The target is the lysozyme inhibitor LprI-like N-terminal domain-containing protein from Acetobacter okinawensis.

Target sequence: MSTGDAAQGVNYAMIACMTHEDTQQDKQLNQAYKATMSRLGPAQKTALRESERAWIKNRSAPCDKKLAGEDGQMAQVDAAGCHLDETINRIIFIENYK

Starting nanobody, numbered sequentially along its chain: QVQLQESGGGLVQAGGSLRLSCKASGITFSLTLFTWYRQAPGKERELVALIFKYSVTLTVDSVKGRFTISRDNVQNTVYLEMNNLKPEDTAVYYCNAVDLDTDKQYWGQGTQVTVSS

Predicted complex (target, then binder):
Amino acid sequence: MSTGDAAQGVNYAMIACMTHEDTQQDKQLNQAYKATMSRLGPAQKTALRESERAWIKNRSAPCDKKLAGEDGQMAQVDAAGCHLDETINRIIFIENYK
Amino acid sequence: QVQLQESGGGLVQAGGSLRLSCKASGITFSLTLFTWYRQAPGKERELVALIFKYSVTLTVDSVKGRFTISRDNVQNTVYLEMNNLKPEDTAVYYCNAVDLDTDKQYWGQGTQVTVSS
Repeated sequence: MSTGDAAQGVNYAMIACMTHEDTQQDKQLNQAYKATMSRLGPAQKTALRESERAWIKNRSAPCDKKLAGEDGQMAQVDAAGCHLDETINRIIFIENYK
Repeated sequence: QVQLQESGGGLVQAGGSLRLSCKASGITFSLTLFTWYRQAPGKERELVALIFKYSVTLTVDSVKGRFTISRDNVQNTVYLEMNNLKPEDTAVYYCNAVDLDTDKQYWGQGTQVTVSS
């Protein structure tokens, strides 16, 4: 990262950090999904599987909207944080699924 | 084995357009950060644009509004759409990939872009 691009460097570092963390949380999501599925009955497994398929399909949409209304790097920072938050919130949902 | 195959470079007049492609294989495309760098003769390699695992992107100010980075997750390909090209955009353009799970970094061979005045 160039020292002459301090403002771009800060935004790059923030986005890279949040994206790296989202990737780690995505691993935890997969683990949480497996663990939860192992304790569910057949009807609950079917429901959670359908919910997870739908969530995967739509996970980016709320966060991508942050890009449509704004130019510049702050919108990209906000979108990256949004993706991380969505992943964390989904982990909580799956872990508490009944 | 990881492979990054760049294409789309060439000679173009100022004001023209080119679309660079970086086709990736042997990596988990969805878990990879892709970056376009460029290096002009006698200069240091510089960041041009990057795209994260979603639609999140960053483009340097010198090419903002003229260059757009994008990805096609079906074809495992990253694009750099270059419009309103200027002689100062003349460089070898490199695709770079970082696997966010392993932090391993990979480079393409580069593709030459030459913009004549």

Every structure here, and every gain, loss or tie in binding, was computed rather than measured.

Step 1 made the edit Val56Thr in the binder's CDR2. The starting design had no reliable pose, so Val56 had no assignable partners. After the edit, the binder showed a predicted loss in affinity. It too lacked a reliable pose, leaving no contacts to explain the loss, and the starting sequence remained the working design.

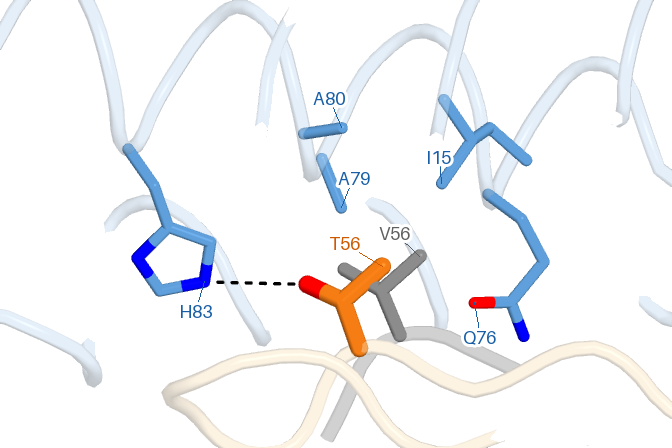
Val56Thr near the target's Ile15, Gln76, Ala79 and Ala80, with the old side chain gray, the new one orange and target residues blue. Only one of the repeated predictions is pictured each time, with dashes for its possible hydrogen bonds; the text counts only contacts that most of the models share.

Step 2 tried Leu100Phe in CDR3, again with no known contacts for the old residue. The edit produced much tighter predicted binding and was carried forward. A defined pose appeared, with Phe100 lying against the target's Thr19, His20 and Thr23 and its backbone hydrogen-bonding to Gln24. The broad ring probably covered this helical surface better than leucine.

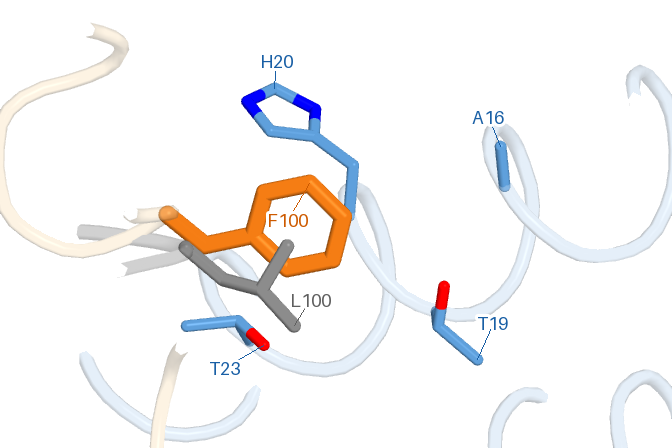
Leu100Phe with the target's Ala16, Thr19, His20 and Thr23.

Step 3 combined Phe52Leu + Tyr54Ser + Thr57Leu in CDR2. Phe52 had rested on the target's Thr19, Tyr54 had hydrogen-bonded to Asp22 and leaned on His83, and Thr57's backbone had bonded to Gln76. Predicted affinity fell sharply against the working design, and the pose became uncertain. Removing two aromatic rings may have cost too much contact, but no single edit could be blamed.

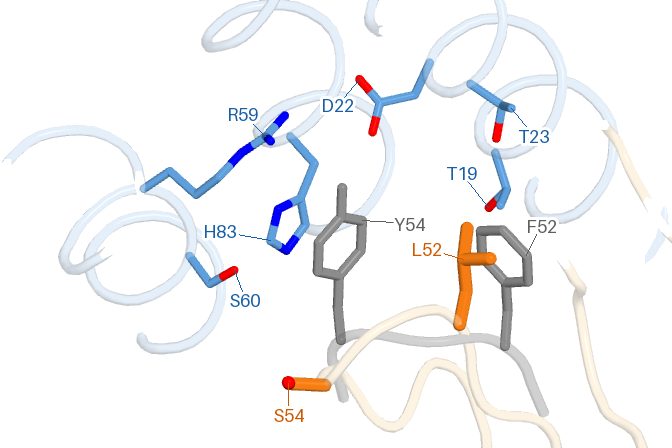
Tyr54Ser and Phe52Leu with the target's Thr19, Asp22, Arg59 and His83.

Step 4 tested Thr57Ser, at the residue whose backbone bonded to the target's Gln76. The variant was predicted to bind about as strongly as the working design, which stayed in place. Serine kept the bond, suggesting that threonine's methyl group added little.

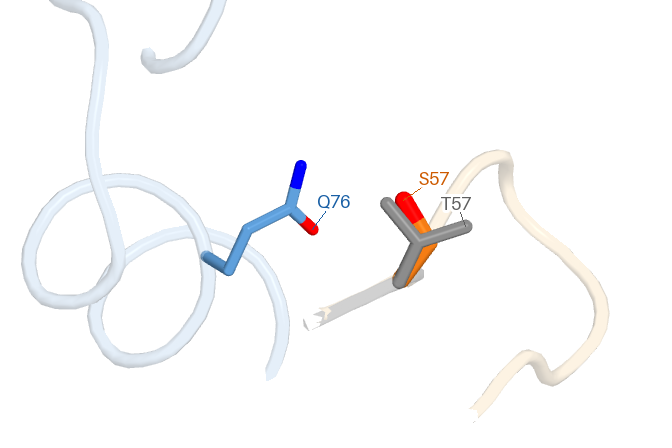
Thr57Ser beside the target's Gln76.

Step 5 changed the same backbone-bonding residue with Thr57Tyr. The binder showed a predicted loss in affinity, and threonine stayed. Tyr57 kept the bond and also pressed against the target's Gln76, but binder Leu58 lost contact with Asn11. The bulky ring may have displaced its neighbor.

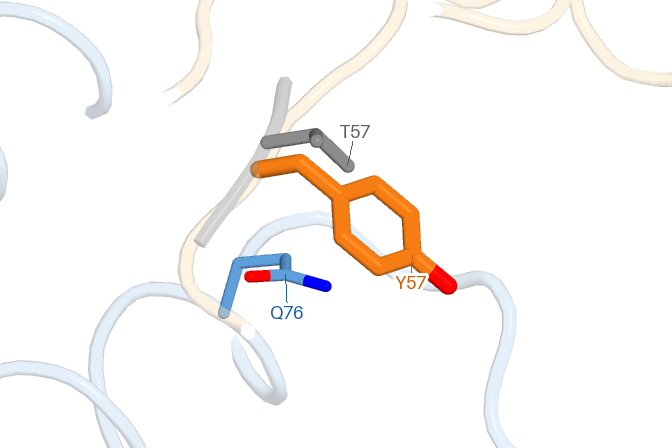
Thr57Tyr beside the target's Gln76.

Step 6 introduced Leu58Asp, where the CDR2 leucine had nestled among the target's Asn11, Ile15 and Gln73. This produced far looser predicted binding and was dropped. No dependable pose remained, probably because a short, charged group gave up the nonpolar contact with target Ile15 and was costly to strip of water.

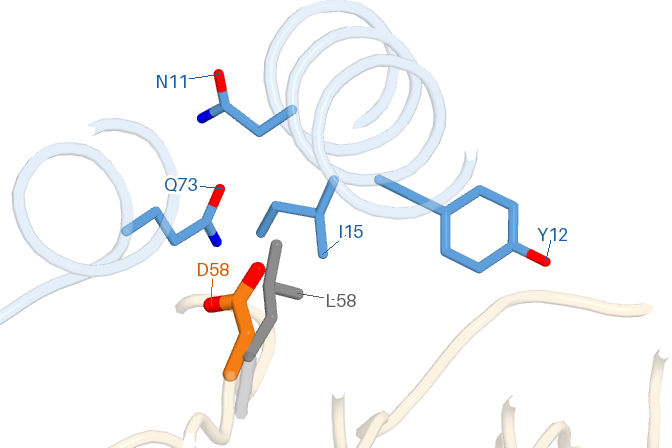
Leu58Asp, overlaid on the working design's pose, with the target's Asn11, Tyr12, Ile15 and Gln73.

Step 7 combined Leu50Val + Val56Ile + Asp101Ser. In CDR2, Leu50 had touched the target's Tyr12 and Ile15, and Val56 its Ala80; in CDR3, Asp101 had formed a salt bridge with target Lys27. Predicted affinity increased, and all three edits entered the working design.

Val50 retained only target Tyr12 and Ser101 merely grazed Lys27, but Ile56 spread across Ile15, Gln76, Ala79 and Ala80. Binder Phe52 shifted from target Thr19 to Tyr12, Ile15 and Ala16, while binder Leu33 and Leu47 lost contacts. Better nonpolar filling may have outweighed the lost salt bridge, though no edit was tested alone.

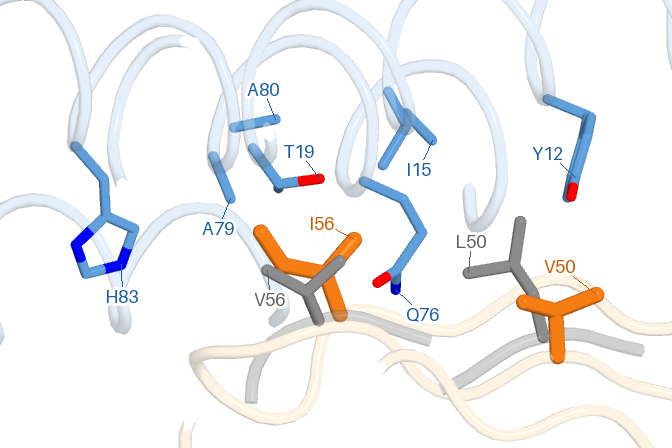
Val56Ile and Leu50Val with the target's Tyr12, Ile15, Gln76, Ala79 and Ala80.

Step 8 tried Tyr54Arg. The tyrosine had lain against the target's Asp22 and His83, hydrogen-bonding to the former. The variant was predicted to bind much less strongly and was set aside. Arg54 formed salt bridges with target Asp22 and Asp26 and still touched His83, but came close to Arg59. Repulsion between the arginines, along with loss of the rigid ring, probably outweighed the new ion pairs.

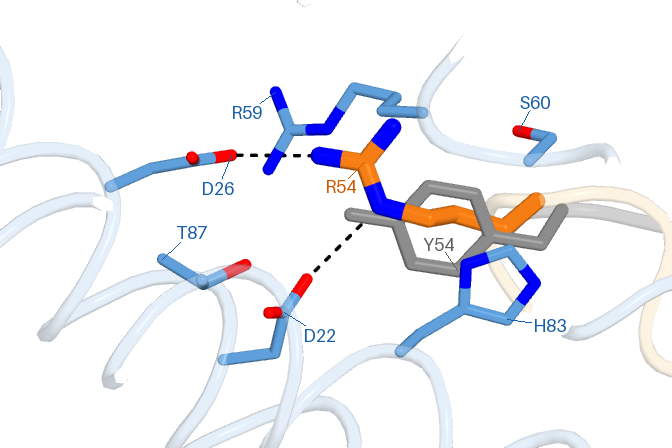
Tyr54Arg with the target's Asp22, Asp26, Arg59 and His83.

Step 9 made Ile56Gln, at the residue spanning the target's Ile15, Gln76, Ala79 and Ala80. The binder showed a large predicted loss in affinity, and isoleucine stayed. The pose was no longer well defined. A polar amide probably suited this mostly nonpolar patch poorly, which would also fit the earlier result with threonine.

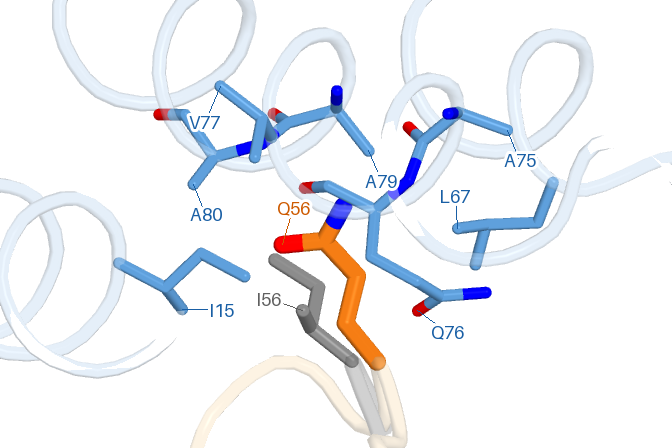
Ile56Gln, overlaid on the working design's pose, with the target's Ile15, Gln76, Ala79 and Ala80.

Step 10 combined Leu33Phe + Ser55Arg + Ile56Val. Leu33 in CDR1 had only brushed the target's Tyr12, Ser55 had skimmed Leu67 and Gln76, and Ile56 had covered the patch around Ala79. The set produced far looser predicted binding and was discarded. With no clear pose, the cause stayed open. Valine had supported a pose before, so crowding by the two larger residues was plausible.

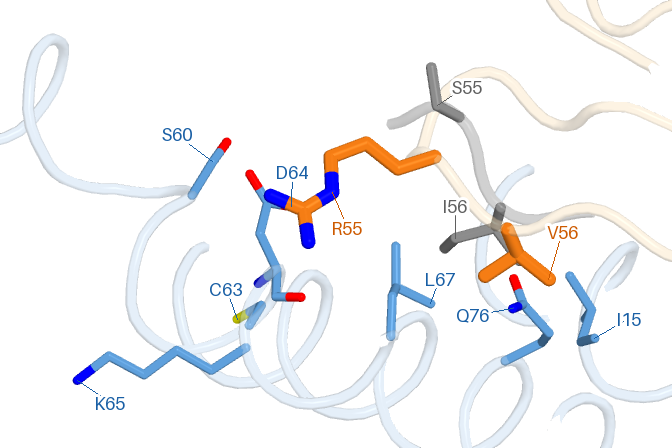
Ile56Val and Ser55Arg, overlaid on the working design's pose, with the target's Ile15, Asp64, Leu67 and Gln76.

Step 11 tested Phe52Asn, where the ring had sat against the target's Tyr12, Ile15 and Ala16. Predicted affinity increased, and the edit joined the working design. Asn52 touched target Thr19 and hydrogen-bonded to it. Binder Leu33 regained target Ala16, and binder Thr35 and framework Leu47 reached Tyr12, although Ile56 lost Ile15. The smaller residue probably let its neighbors settle closer while supplying a well-placed polar bond.

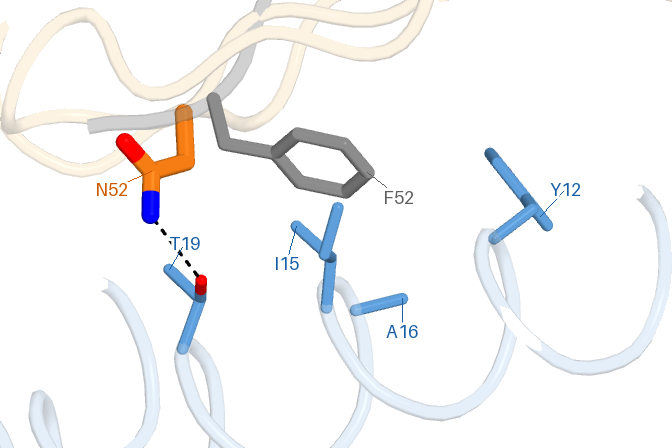
Phe52Asn with the target's Tyr12, Ile15, Ala16 and Thr19.

Step 12 introduced Tyr54Leu. By then the tyrosine hydrogen-bonded to the target's Asp22 and Arg59, besides resting on Asp22 and His83. The variant was predicted to bind much less strongly and was not kept. Leu54 held only the His83 contact, suggesting that the site needed tyrosine's reach and hydroxyl as well as nonpolar bulk.

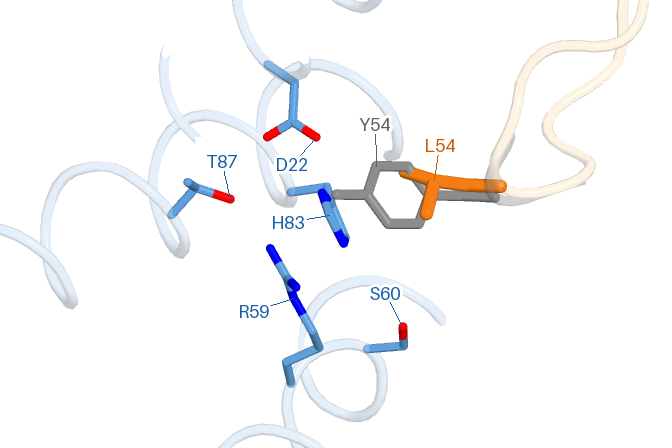
Tyr54Leu with the target's Asp22, Arg59 and His83.

Step 13 made Asn52His, replacing the hydrogen-bond partner of the target's Thr19. The binder showed a large predicted loss in affinity, and asparagine stayed. No trustworthy pose emerged. Size alone was an unlikely cause, since phenylalanine had been accommodated; histidine may have matched neither asparagine's bonding geometry nor phenylalanine's nonpolar surface.

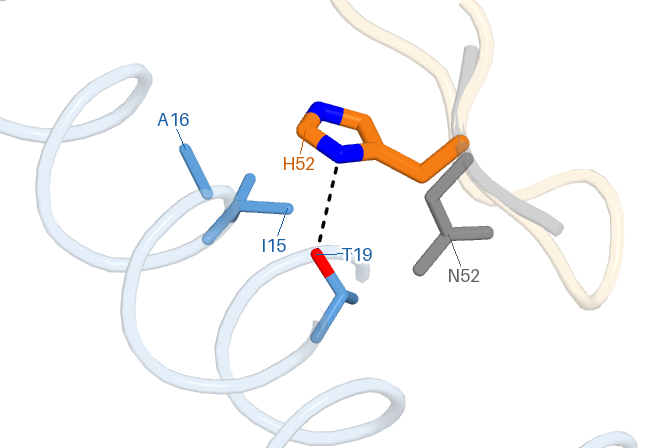
Asn52His with the target's Ile15, Ala16 and Thr19.

Step 14 combined Tyr54Gln + Leu58Val + Phe100Leu. Tyr54 had linked the target's Asp22, Arg59 and His83; Leu58 had touched Asn11, Tyr12, Ile15 and Gln73; and Phe100 had covered Thr19, His20 and Thr23. The edits produced far looser predicted binding and were dropped.

Gln54 kept the bond to target Asp22 but not Arg59, Val58 reached only Gln8 and Asn11, and Leu100 kept phenylalanine's partners. Binder Thr59 also lost its backbone bond to target Gln73. Several losses probably added up despite new contacts elsewhere, but their shares could not be separated.

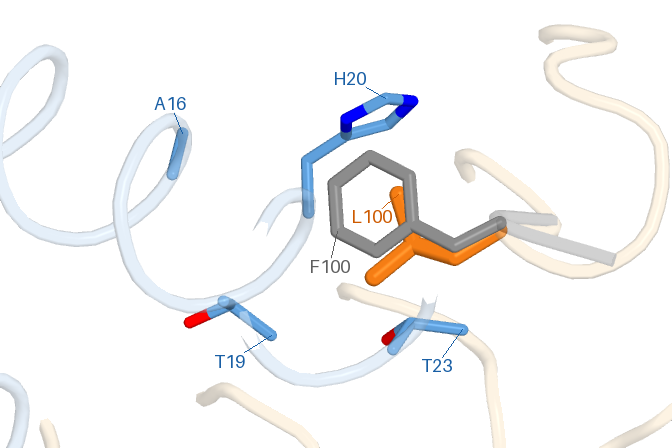
Phe100Leu with the target's Ala16, Thr19, His20 and Thr23.

Step 15 tried Lys53Thr + Thr59Ile + Ser101Leu. Lys53 in CDR2 had lain along the target's Thr19 and Asp22, forming a salt bridge with Asp22 and a hydrogen bond with Thr23. Thr59's backbone had bonded to target Gln73, and Ser101 had grazed Lys27. Predicted affinity decreased sharply, and none of the edits was kept.

Thr53 touched only target Thr19, Ile59 just brushed Gln8, and Leu101 had no lasting partner. Binder Tyr54 lost both hydrogen bonds too, so a broad weakening of the polar network was the likely cause.

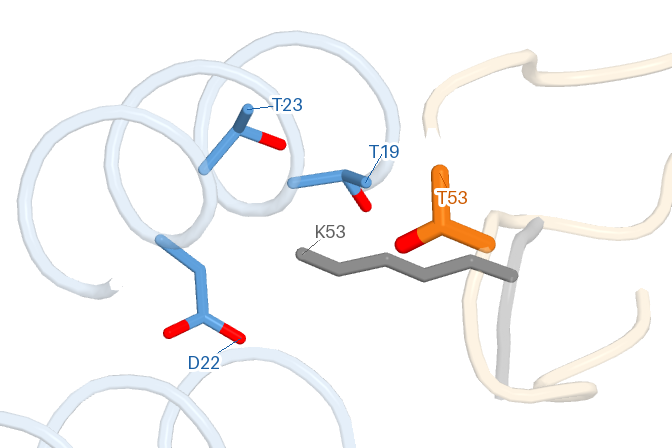
Lys53Thr with the target's Thr19, Asp22 and Thr23.

Step 16 made Phe100Pro, at the ring covering the target's Thr19, His20 and Thr23. The variant was predicted to bind less strongly, and phenylalanine stayed. Pro100 reached only Thr23. Binder Asp103 gained contact with target His20, but binder Leu31 and Thr35 lost Thr23 and Tyr12, respectively. Proline was probably too compact to cover the surface.

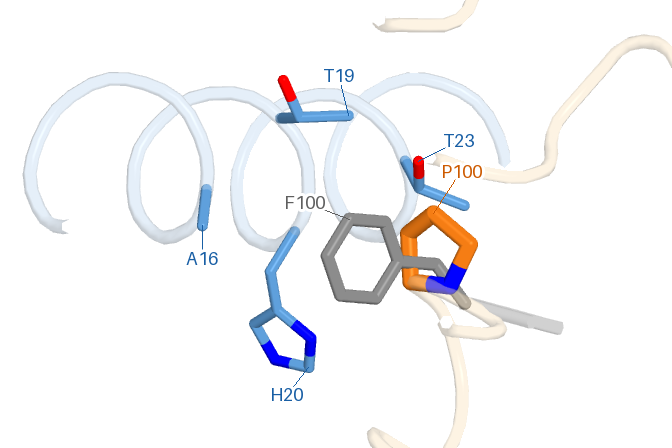
Phe100Pro with the target's Ala16, Thr19, His20 and Thr23.

Step 17 combined Lys53His + Thr57Ser + Phe100Leu, changing the binder's partners for target Asp22, Gln76 and His20, respectively. The binder showed a predicted loss in affinity, and the working design stood. His53 only skimmed target Thr19, Asp22 and Thr23, while Ser57 and Leu100 kept their predecessors' contacts. Since Thr57Ser alone had been roughly neutral, the lost salt bridge and the smaller residue at position 100 were the likelier causes.

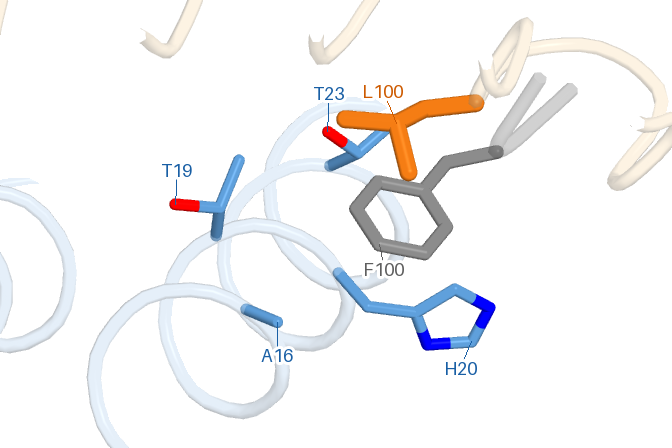
Phe100Leu beside the target's Ala16, Thr19, His20 and Thr23.

Step 18 tested Val50Gly, where valine had rested on the target's Tyr12. This produced far looser predicted binding and was rejected. Gly50 made no persistent contact, binder Thr59 lost its bond to target Gln73, and binder Glu46 approached the like-charged target Asp5. Removing the side chain probably left a cavity and let the interface shift.

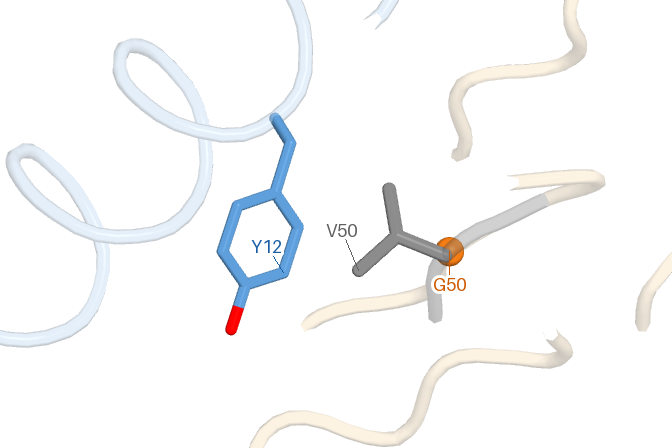
Val50Gly beside the target's Tyr12.

Step 19 made Lys53Thr alone, at the lysine engaging the target's Thr19, Asp22 and Thr23. Predicted affinity decreased, and lysine stayed. Thr53 kept only Thr19, and binder Tyr54 traded its bonds to target Asp22 and Arg59 for one to the Ala80 backbone. Lysine therefore seemed to help position its neighbor. The loss was smaller than in step 15, suggesting that Thr59Ile, Ser101Leu or both had added a cost there.

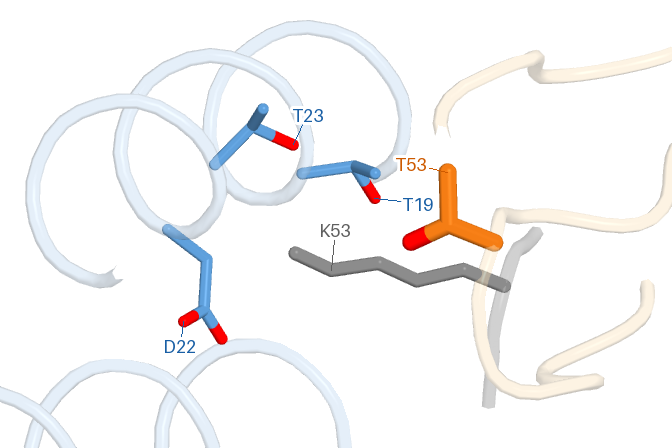
Lys53Thr beside the target's Thr19, Asp22 and Thr23.

The best design overall came from step 11 and carried Leu50Val + Phe52Asn + Val56Ile + Leu100Phe + Asp101Ser. It was predicted to bind far more strongly than the start, with a well-defined interface.

Final sequence: QVQLQESGGGLVQAGGSLRLSCKASGITFSLTLFTWYRQAPGKERELVAVINKYSITLTVDSVKGRFTISRDNVQNTVYLEMNNLKPEDTAVYYCNAVDFSTDKQYWGQGTQVTVSS

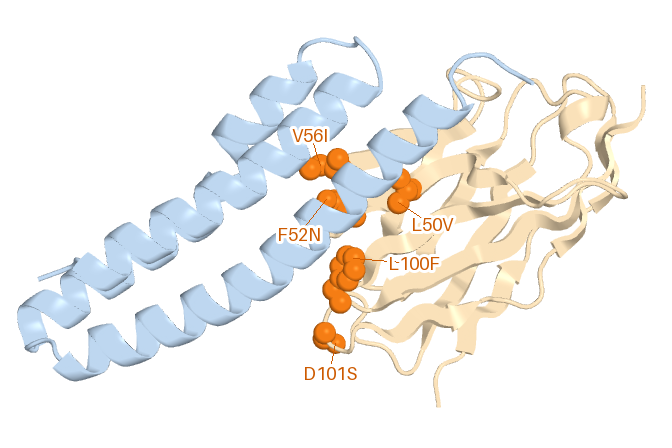
The final complex, with the target pale blue, the binder pale orange and side chains that differ from the start as orange spheres.

The predictions favored a binder that covered the target's helices mainly with CDR2, supported by an aromatic ring at CDR3 position 100 over target Thr19, His20 and Thr23. They favored nonpolar side chains at three more binder positions: valine at 50 against target Tyr12, isoleucine at 56 over Ala79 and Ala80, and leucine at 58 beside Ile15. The preferred polar residues were binder Asn52 for target Thr19, Lys53 for Asp22 and Thr23, and Tyr54 to bridge Asp22 and Arg59 while resting on His83. Binder positions 57 and 59 bonded through their backbones to target Gln76 and Gln73, with a small side chain preferred at 57.

The predictions argued against polar or charged groups at binder positions 56 and 58, glycine at 50, histidine at 52, bulk at 57, and smaller residues at 53 or 100. Every replacement of Tyr54 fared poorly, including an arginine that gained salt bridges but brought positive charge close to target Arg59.